User: How can a helical minibinder grip a site made largely of loops, where leucines, valine and prolines lie among exposed backbone groups and positive charges? The target is an AraC effector-binding domain-containing protein from Rothia.

Target: MGQNKPYETALIEYGAFMVAGVTAPATETSDFGSWWERLYENLDEPGLAAVEKLQRVGVMMPDADDSGFTYTAGFIVPGGVKDVAALGLTGVMVPGSMYATVLVEGPILSGVPPLHIRKGFDYLANDFIPSKGWQPTGVCLEVYGPGEVTAKDYRLYLWQAVTGQEP

Starting binder: SNNYEGMTKRERLKKMAEEGEEDSVLFKQNLMVEDVIEEMKKKGVDASEFEKKLEEIEDEKISDEEFEKKLKELYNEAAKKLYKKYQ

Predicted structure:
């Protein structure tokens, strides 16, 4: 775990994208591994092949009435709604935004969120974003890289959408 | 199951570390429990029941499968208590 190192942070711009996945209301203590299990249970052999090289993401979207949020476990699909329909999954559109980002390291095992992921989001929300005077929008992502997610040094990027101070 | 007879899970974990098996799911799950307990202490959240349960589980001579299950349950309960402190 990189807790003894400074966090690697950035501000990036990323355009709107469509996620094909499984979506449900969530809380900060939800077992998000269950979303991923349901996602893969819903994919047949052609579906598994179709998503093999797609970017995996976890997406937290605030509800329209601000009463809570949803979590979507899924894949960024370049064909948009067409790809969502072909996979038989739920589509979620994520608007274009600037994102404050942080890299975290650690294994992702079944259960409620691992401590290193929680600390990464806390750092973004309580330290990095406020230090820049940015305003969070409520949209957050887990951006999964290559490799085995249970590896002790698995690298995961956390994104939190922000506004303010932008050109 | 009679796997790991004569060996506590604490002894099992020590042997894994000595043999370079820190990438195993069991070893990593145990570290996750230890990490959340330490974070509870740093944040002033009472961790005593979780420390006691972890020590008890580590003294058992149960299968690796049952150990993993107990560690996951302990992690979930401790993490939920810790995370509620920050809401």

Model: It has to cover the nonpolar side chains while giving the polar groups partners. This binder uses helices 2 and 4, mainly against the target's stretch from Pro107 to Lys119. All structures and effects on binding here come from computation, not from measurement.

User: What does Glu39→Tyr do in helix 2?

Model: It is predicted to be harmful. Glu39 rests against the target's Leu115 and forms a salt bridge with its Lys119. The mutant has no reliable pose, but losing that charge pair is a likely cost.

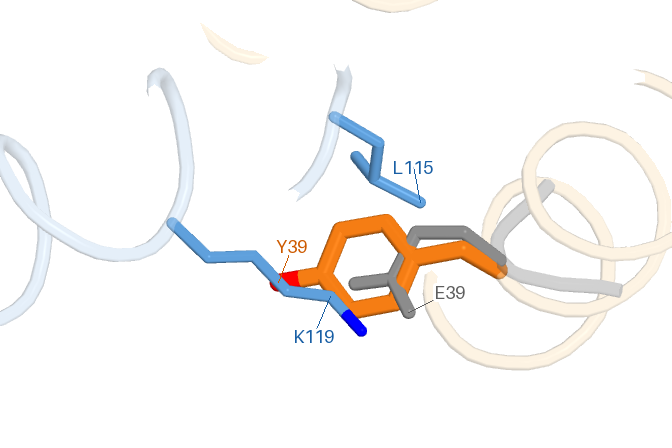
Glu39→Tyr beside target Leu115 and Lys119, with the old side chain gray, the new one orange and target residues blue. Only one of the repeated predictions is pictured each time, with dashes for its possible hydrogen bonds; some don't hold up in repeat predictions, and the text doesn't count them.

User: And Asp35→Gln, one turn earlier?

Model: Computed binding goes down sharply. Asp35 only grazes target Leu115, and the mutant cannot be placed with confidence, so the contacts leave this drop unexplained.

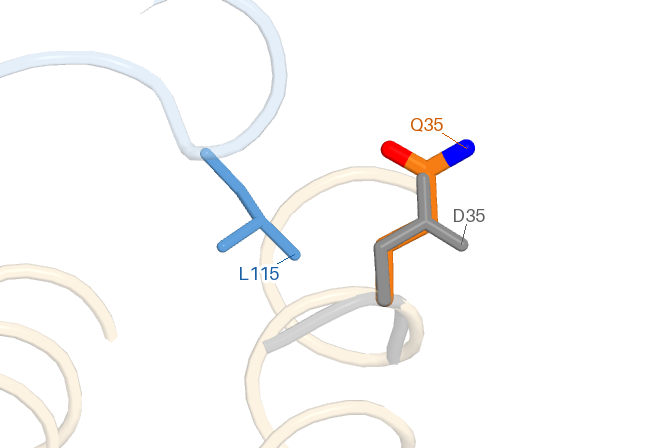
Asp35→Gln laid onto the earlier design's pose, near target Leu115.

User: What about Asn76→Leu in helix 4?

Model: That is a large predicted loss. Asn76 touches target Val112 and hydrogen-bonds to its backbone. Leucine is similar in size but cannot make that bond, which may be why no convincing pose emerges.

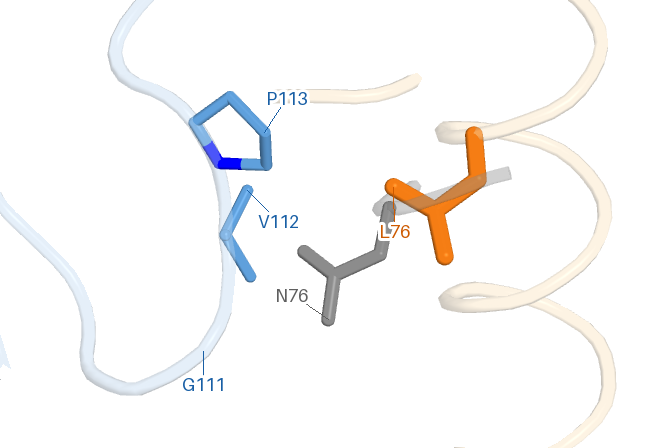
Asn76→Leu with target Gly111, Val112 and Pro113.

User: How does Asp35→Trp fare?

Model: It is predicted to bind far worse. A large ring might seem able to extend the light contact with target Leu115, but no dependable pose results. Since glutamine also does badly, small size or negative charge may matter here.

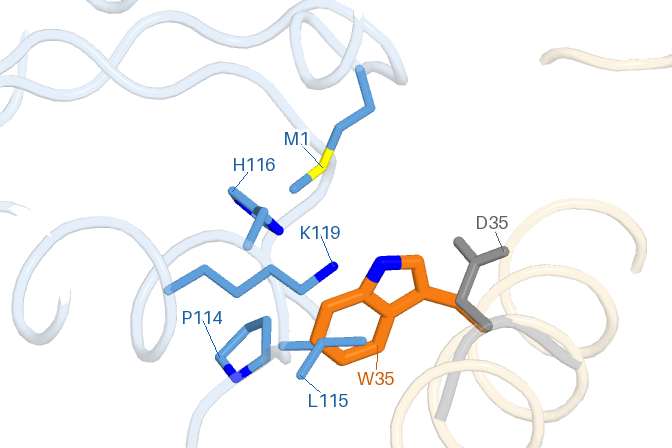
Asp35→Trp with target Met1, Pro114, Leu115, His116 and Lys119.

User: And Lys80→Ile in helix 4?

Model: It is computed to be strongly unfavorable. Lys80 lies against target Thr29 and Val112. The mutant's placement is uncertain, but a shorter, branched side chain may be a poor substitute for lysine's flexible reach.

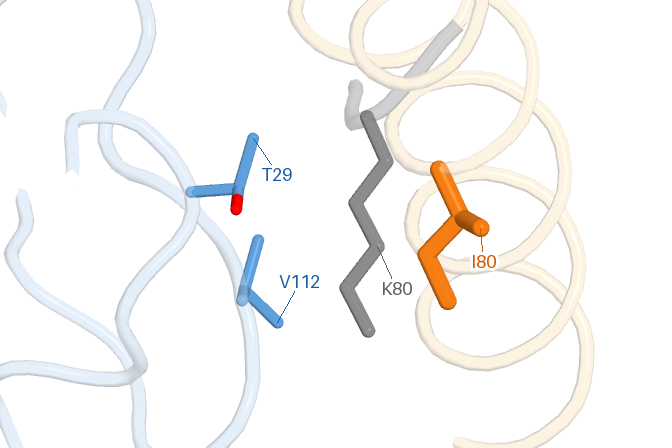
Lys80→Ile with target Thr29 and Val112.

User: What happens with Gln29→Val in helix 2?

Model: Computed binding goes up, making this the running best. Valine keeps glutamine's contact with target Leu109, and a compact nonpolar group plausibly suits that leucine better. Binder Asn76 now hydrogen-bonds to target Ser110 instead of the Val112 backbone, while binder Lys28 and Met32 lose touch with target Lys152 and Pro114, respectively.

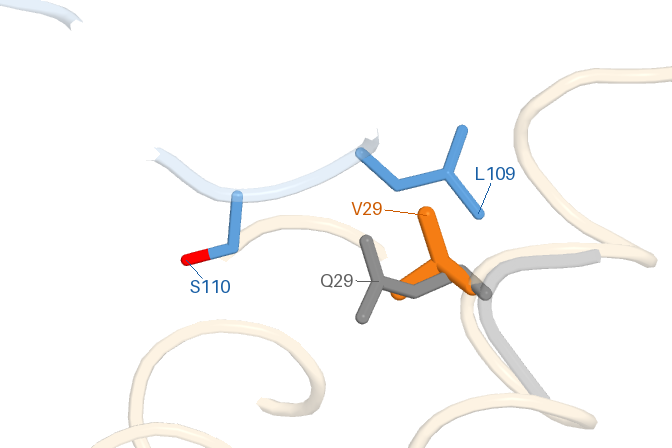
Gln29→Val with target Leu109 and Ser110.

User: On that background, what about Lys80→Leu?

Model: It is predicted to be very harmful. Lys80 here touches target Thr29, and the leucine mutant has no trustworthy pose. With both leucine and isoleucine disfavored, the position seems to need lysine's length or charge.

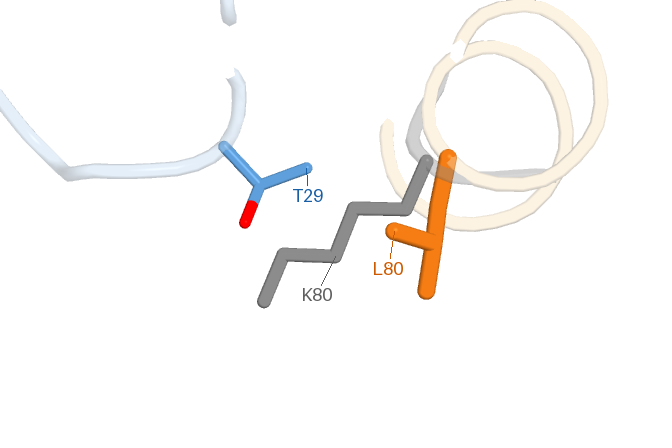
Lys80→Leu with target Thr29.

User: And Lys28→Arg in helix 2?

Model: It is predicted to be harmless but no better, so it is not kept. Arginine preserves the hydrogen bond to target Thr150's backbone and leans on Lys152 instead of Leu109. Binder Asp23 gains a salt bridge with target Lys152, and binder Tyr86 meets target Asp122, without net benefit.

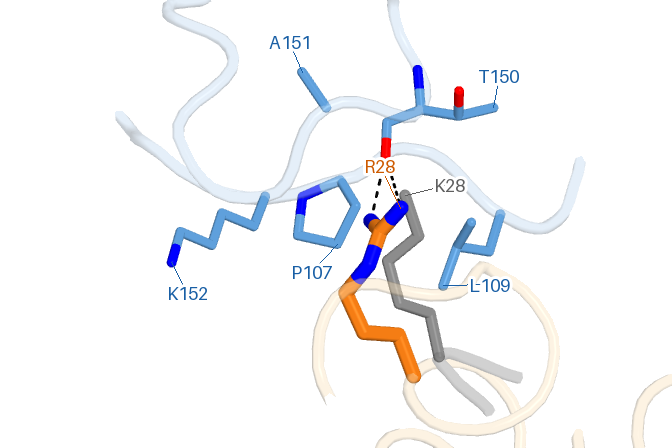
Lys28→Arg with target Pro107, Leu109, Thr150, Ala151 and Lys152.

User: What does Tyr75→Thr do in helix 4?

Model: Computed binding goes down steeply. Tyr75 sits against target Ser110 and Val112 and hydrogen-bonds to the backbone of Pro113 and Leu115. Threonine also has a hydroxyl, but probably cannot reach that far, and its pose is unresolved.

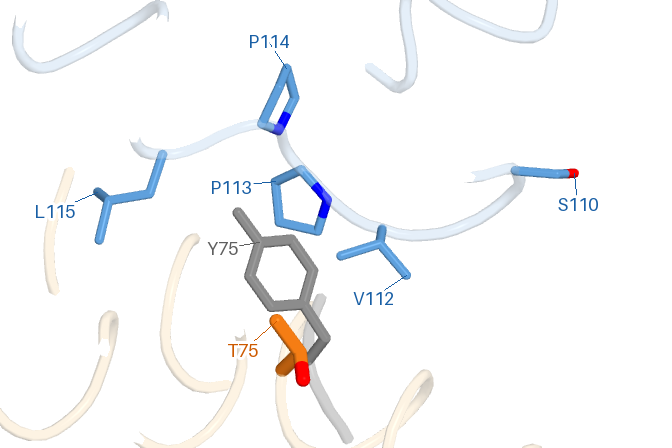
Tyr75→Thr with target Ser110, Val112, Pro113, Pro114 and Leu115.

User: How about Lys28→Gln?

Model: This is a predicted gain, and it joins Val29 in the running best. Glutamine gives up target Leu109 and the Thr150 backbone bond to lie against Lys152, which also pairs with binder Asp23. Arginine allows that salt bridge too, so removing a positive charge beside target Lys152 may be what helps. Target Val112 meanwhile gains contact with binder Lys80 and loses it with Tyr75.

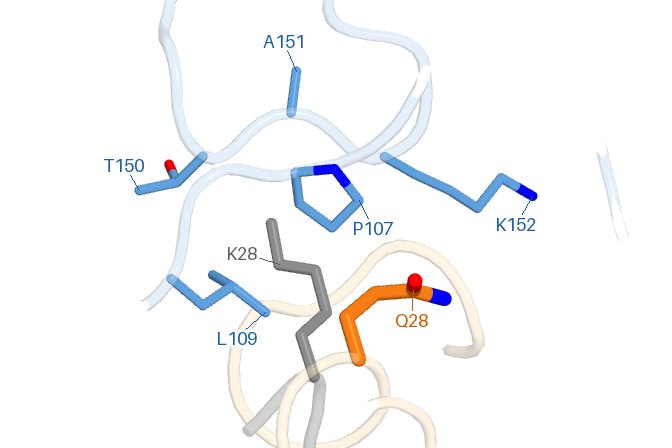
Lys28→Gln with target Pro107, Leu109, Thr150, Ala151 and Lys152.

User: And Val29→Ala?

Model: It is computed to be favorable, so the running best now carries Gln28 and Ala29. Alanine only brushes target Leu109, but binder Lys72 now reaches that leucine, and binder Tyr75 meets target Pro114. Shrinking position 29 may let helix 4 settle against the loop.

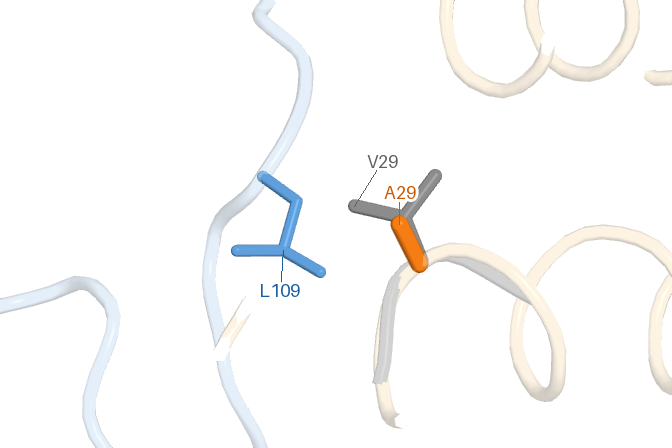
Val29→Ala with target Leu109.

User: What comes of Ala79→Met in helix 4?

Model: The mutant is predicted to bind worse. Alanine hardly reaches target Val112, whereas methionine contacts Leu115 and the binder shifts. Binder Val25 gains target Leu109 and Thr150, and binder Lys72 trades Leu109 for a hydrogen bond to the Ser110 backbone. However, the binder's Asp23 loses its salt bridge and its Tyr75 leaves target Ser110, suggesting that the bulk disturbs a better arrangement.

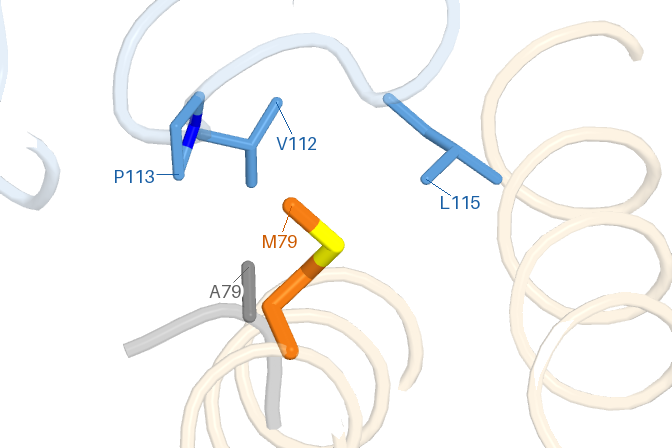
Ala79→Met with target Val112, Pro113 and Leu115.

User: And Gln28→Phe?

Model: The predicted loss is large. Phenylalanine retains target Lys152 and adds Met1 and Pro107. The broader contact apparently does not compensate for replacing a polar amide with a rigid ring beside a charged residue.

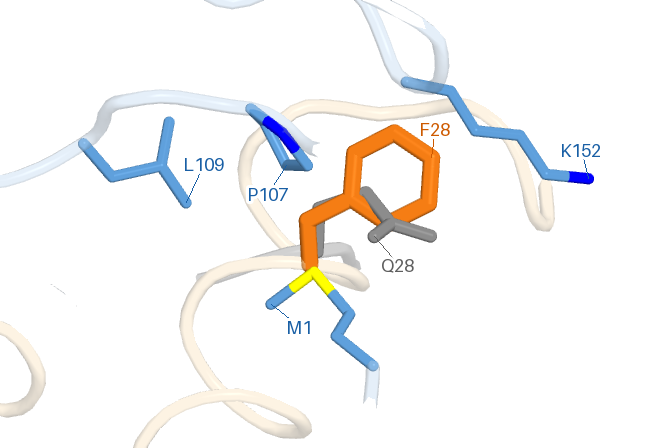
Gln28→Phe with target Met1, Pro107, Leu109 and Lys152.

User: What about Val25→Phe in helix 2?

Model: It is computed to be unfavorable. Valine skims target Leu109 and Thr150, while phenylalanine presses on both and on Pro107, and binder Met32 and Tyr75 gain nonpolar contacts. But Tyr75 loses target Ser110 and its bond to the Pro113 backbone, and binder Asn76 loses its bond to Ser110. Those polar losses probably outweigh the added packing.

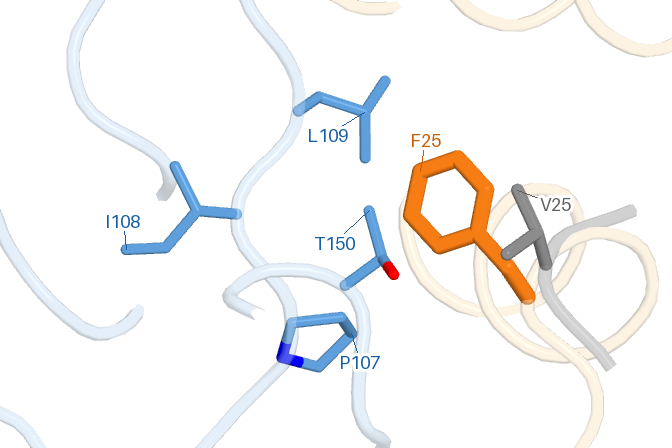
Val25→Phe with target Pro107, Ile108, Leu109 and Thr150.

User: How does Gln28→Thr compare?

Model: It is predicted to bind far worse than the running best. Threonine touches target Pro107 instead of Lys152. Binder Met32 also meets Pro107, and binder Tyr83 gains a bond to target Leu115's backbone. Polarity alone seems insufficient at position 28, where length and flexibility may also count.

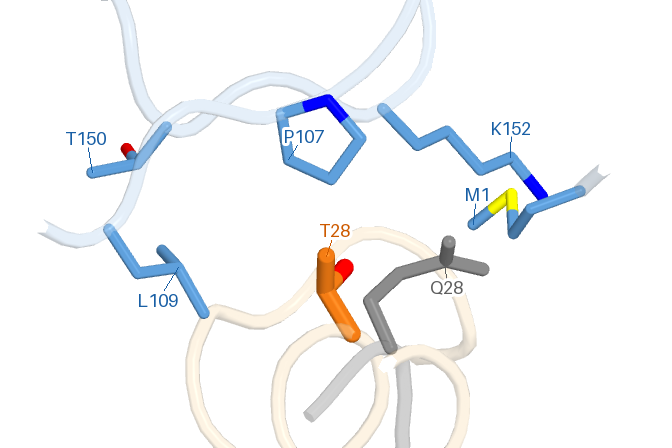
Gln28→Thr with target Met1, Pro107, Leu109, Thr150 and Lys152.

User: And Asn76→His?

Model: That substitution is predicted to be very harmful. Histidine touches target Pro113, giving up asparagine's hydrogen bond to Ser110 and contact with Val112, although binder Tyr75 picks up Val112. Together with the leucine mutant, this suggests that a small amide fits the loop especially well.

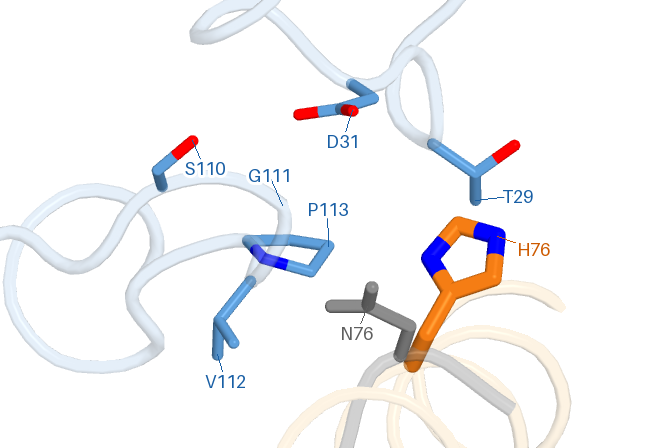
Asn76→His with target Thr29, Asp31, Ser110, Gly111, Val112 and Pro113.

User: Which design is best overall?

Model: Lys28→Gln/Gln29→Ala, which has a confidently modelled interface and is predicted to bind far better than the start.

Final binder: SNNYEGMTKRERLKKMAEEGEEDSVLFQANLMVEDVIEEMKKKGVDASEFEKKLEEIEDEKISDEEFEKKLKELYNEAAKKLYKKYQ

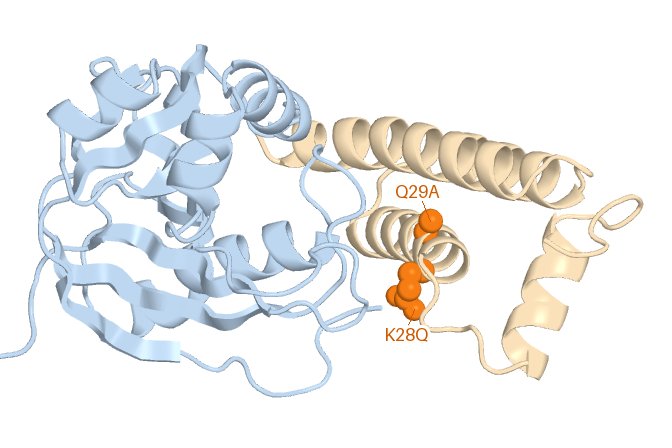
The final complex, with the target pale blue, the binder pale orange and the Lys28→Gln/Gln29→Ala side chains as orange spheres.

User: So what does this target want from a binder?

Model: On helix 4, the predictions favor side chains that both cover the target loop and hydrogen-bond to it. Binder Tyr75 bonds to the backbone of target Pro113 and Leu115, and binder Asn76 to target Ser110. Binder Tyr83 also bonds to the Pro113 backbone, though no mutant tests it, and the binder's long Lys80 lies against target Thr29 and Val112.

On helix 2, they favor a neutral, flexible amide at 28 beside target Lys152, a small residue at 29 near target Leu109, and glutamate at 39 opposite target Lys119. They also favor aspartate at 35, which in the final model bonds to the backbone of target Met1.

They disfavor extra bulk at binder positions 25, 35 and 79, a ring or short branched side chain at 28, loss of charge at 39 or 80, and replacements that forfeit the hydrogen bonds at 75 and 76. Added nonpolar contact does not improve predicted binding here when it displaces these polar interactions.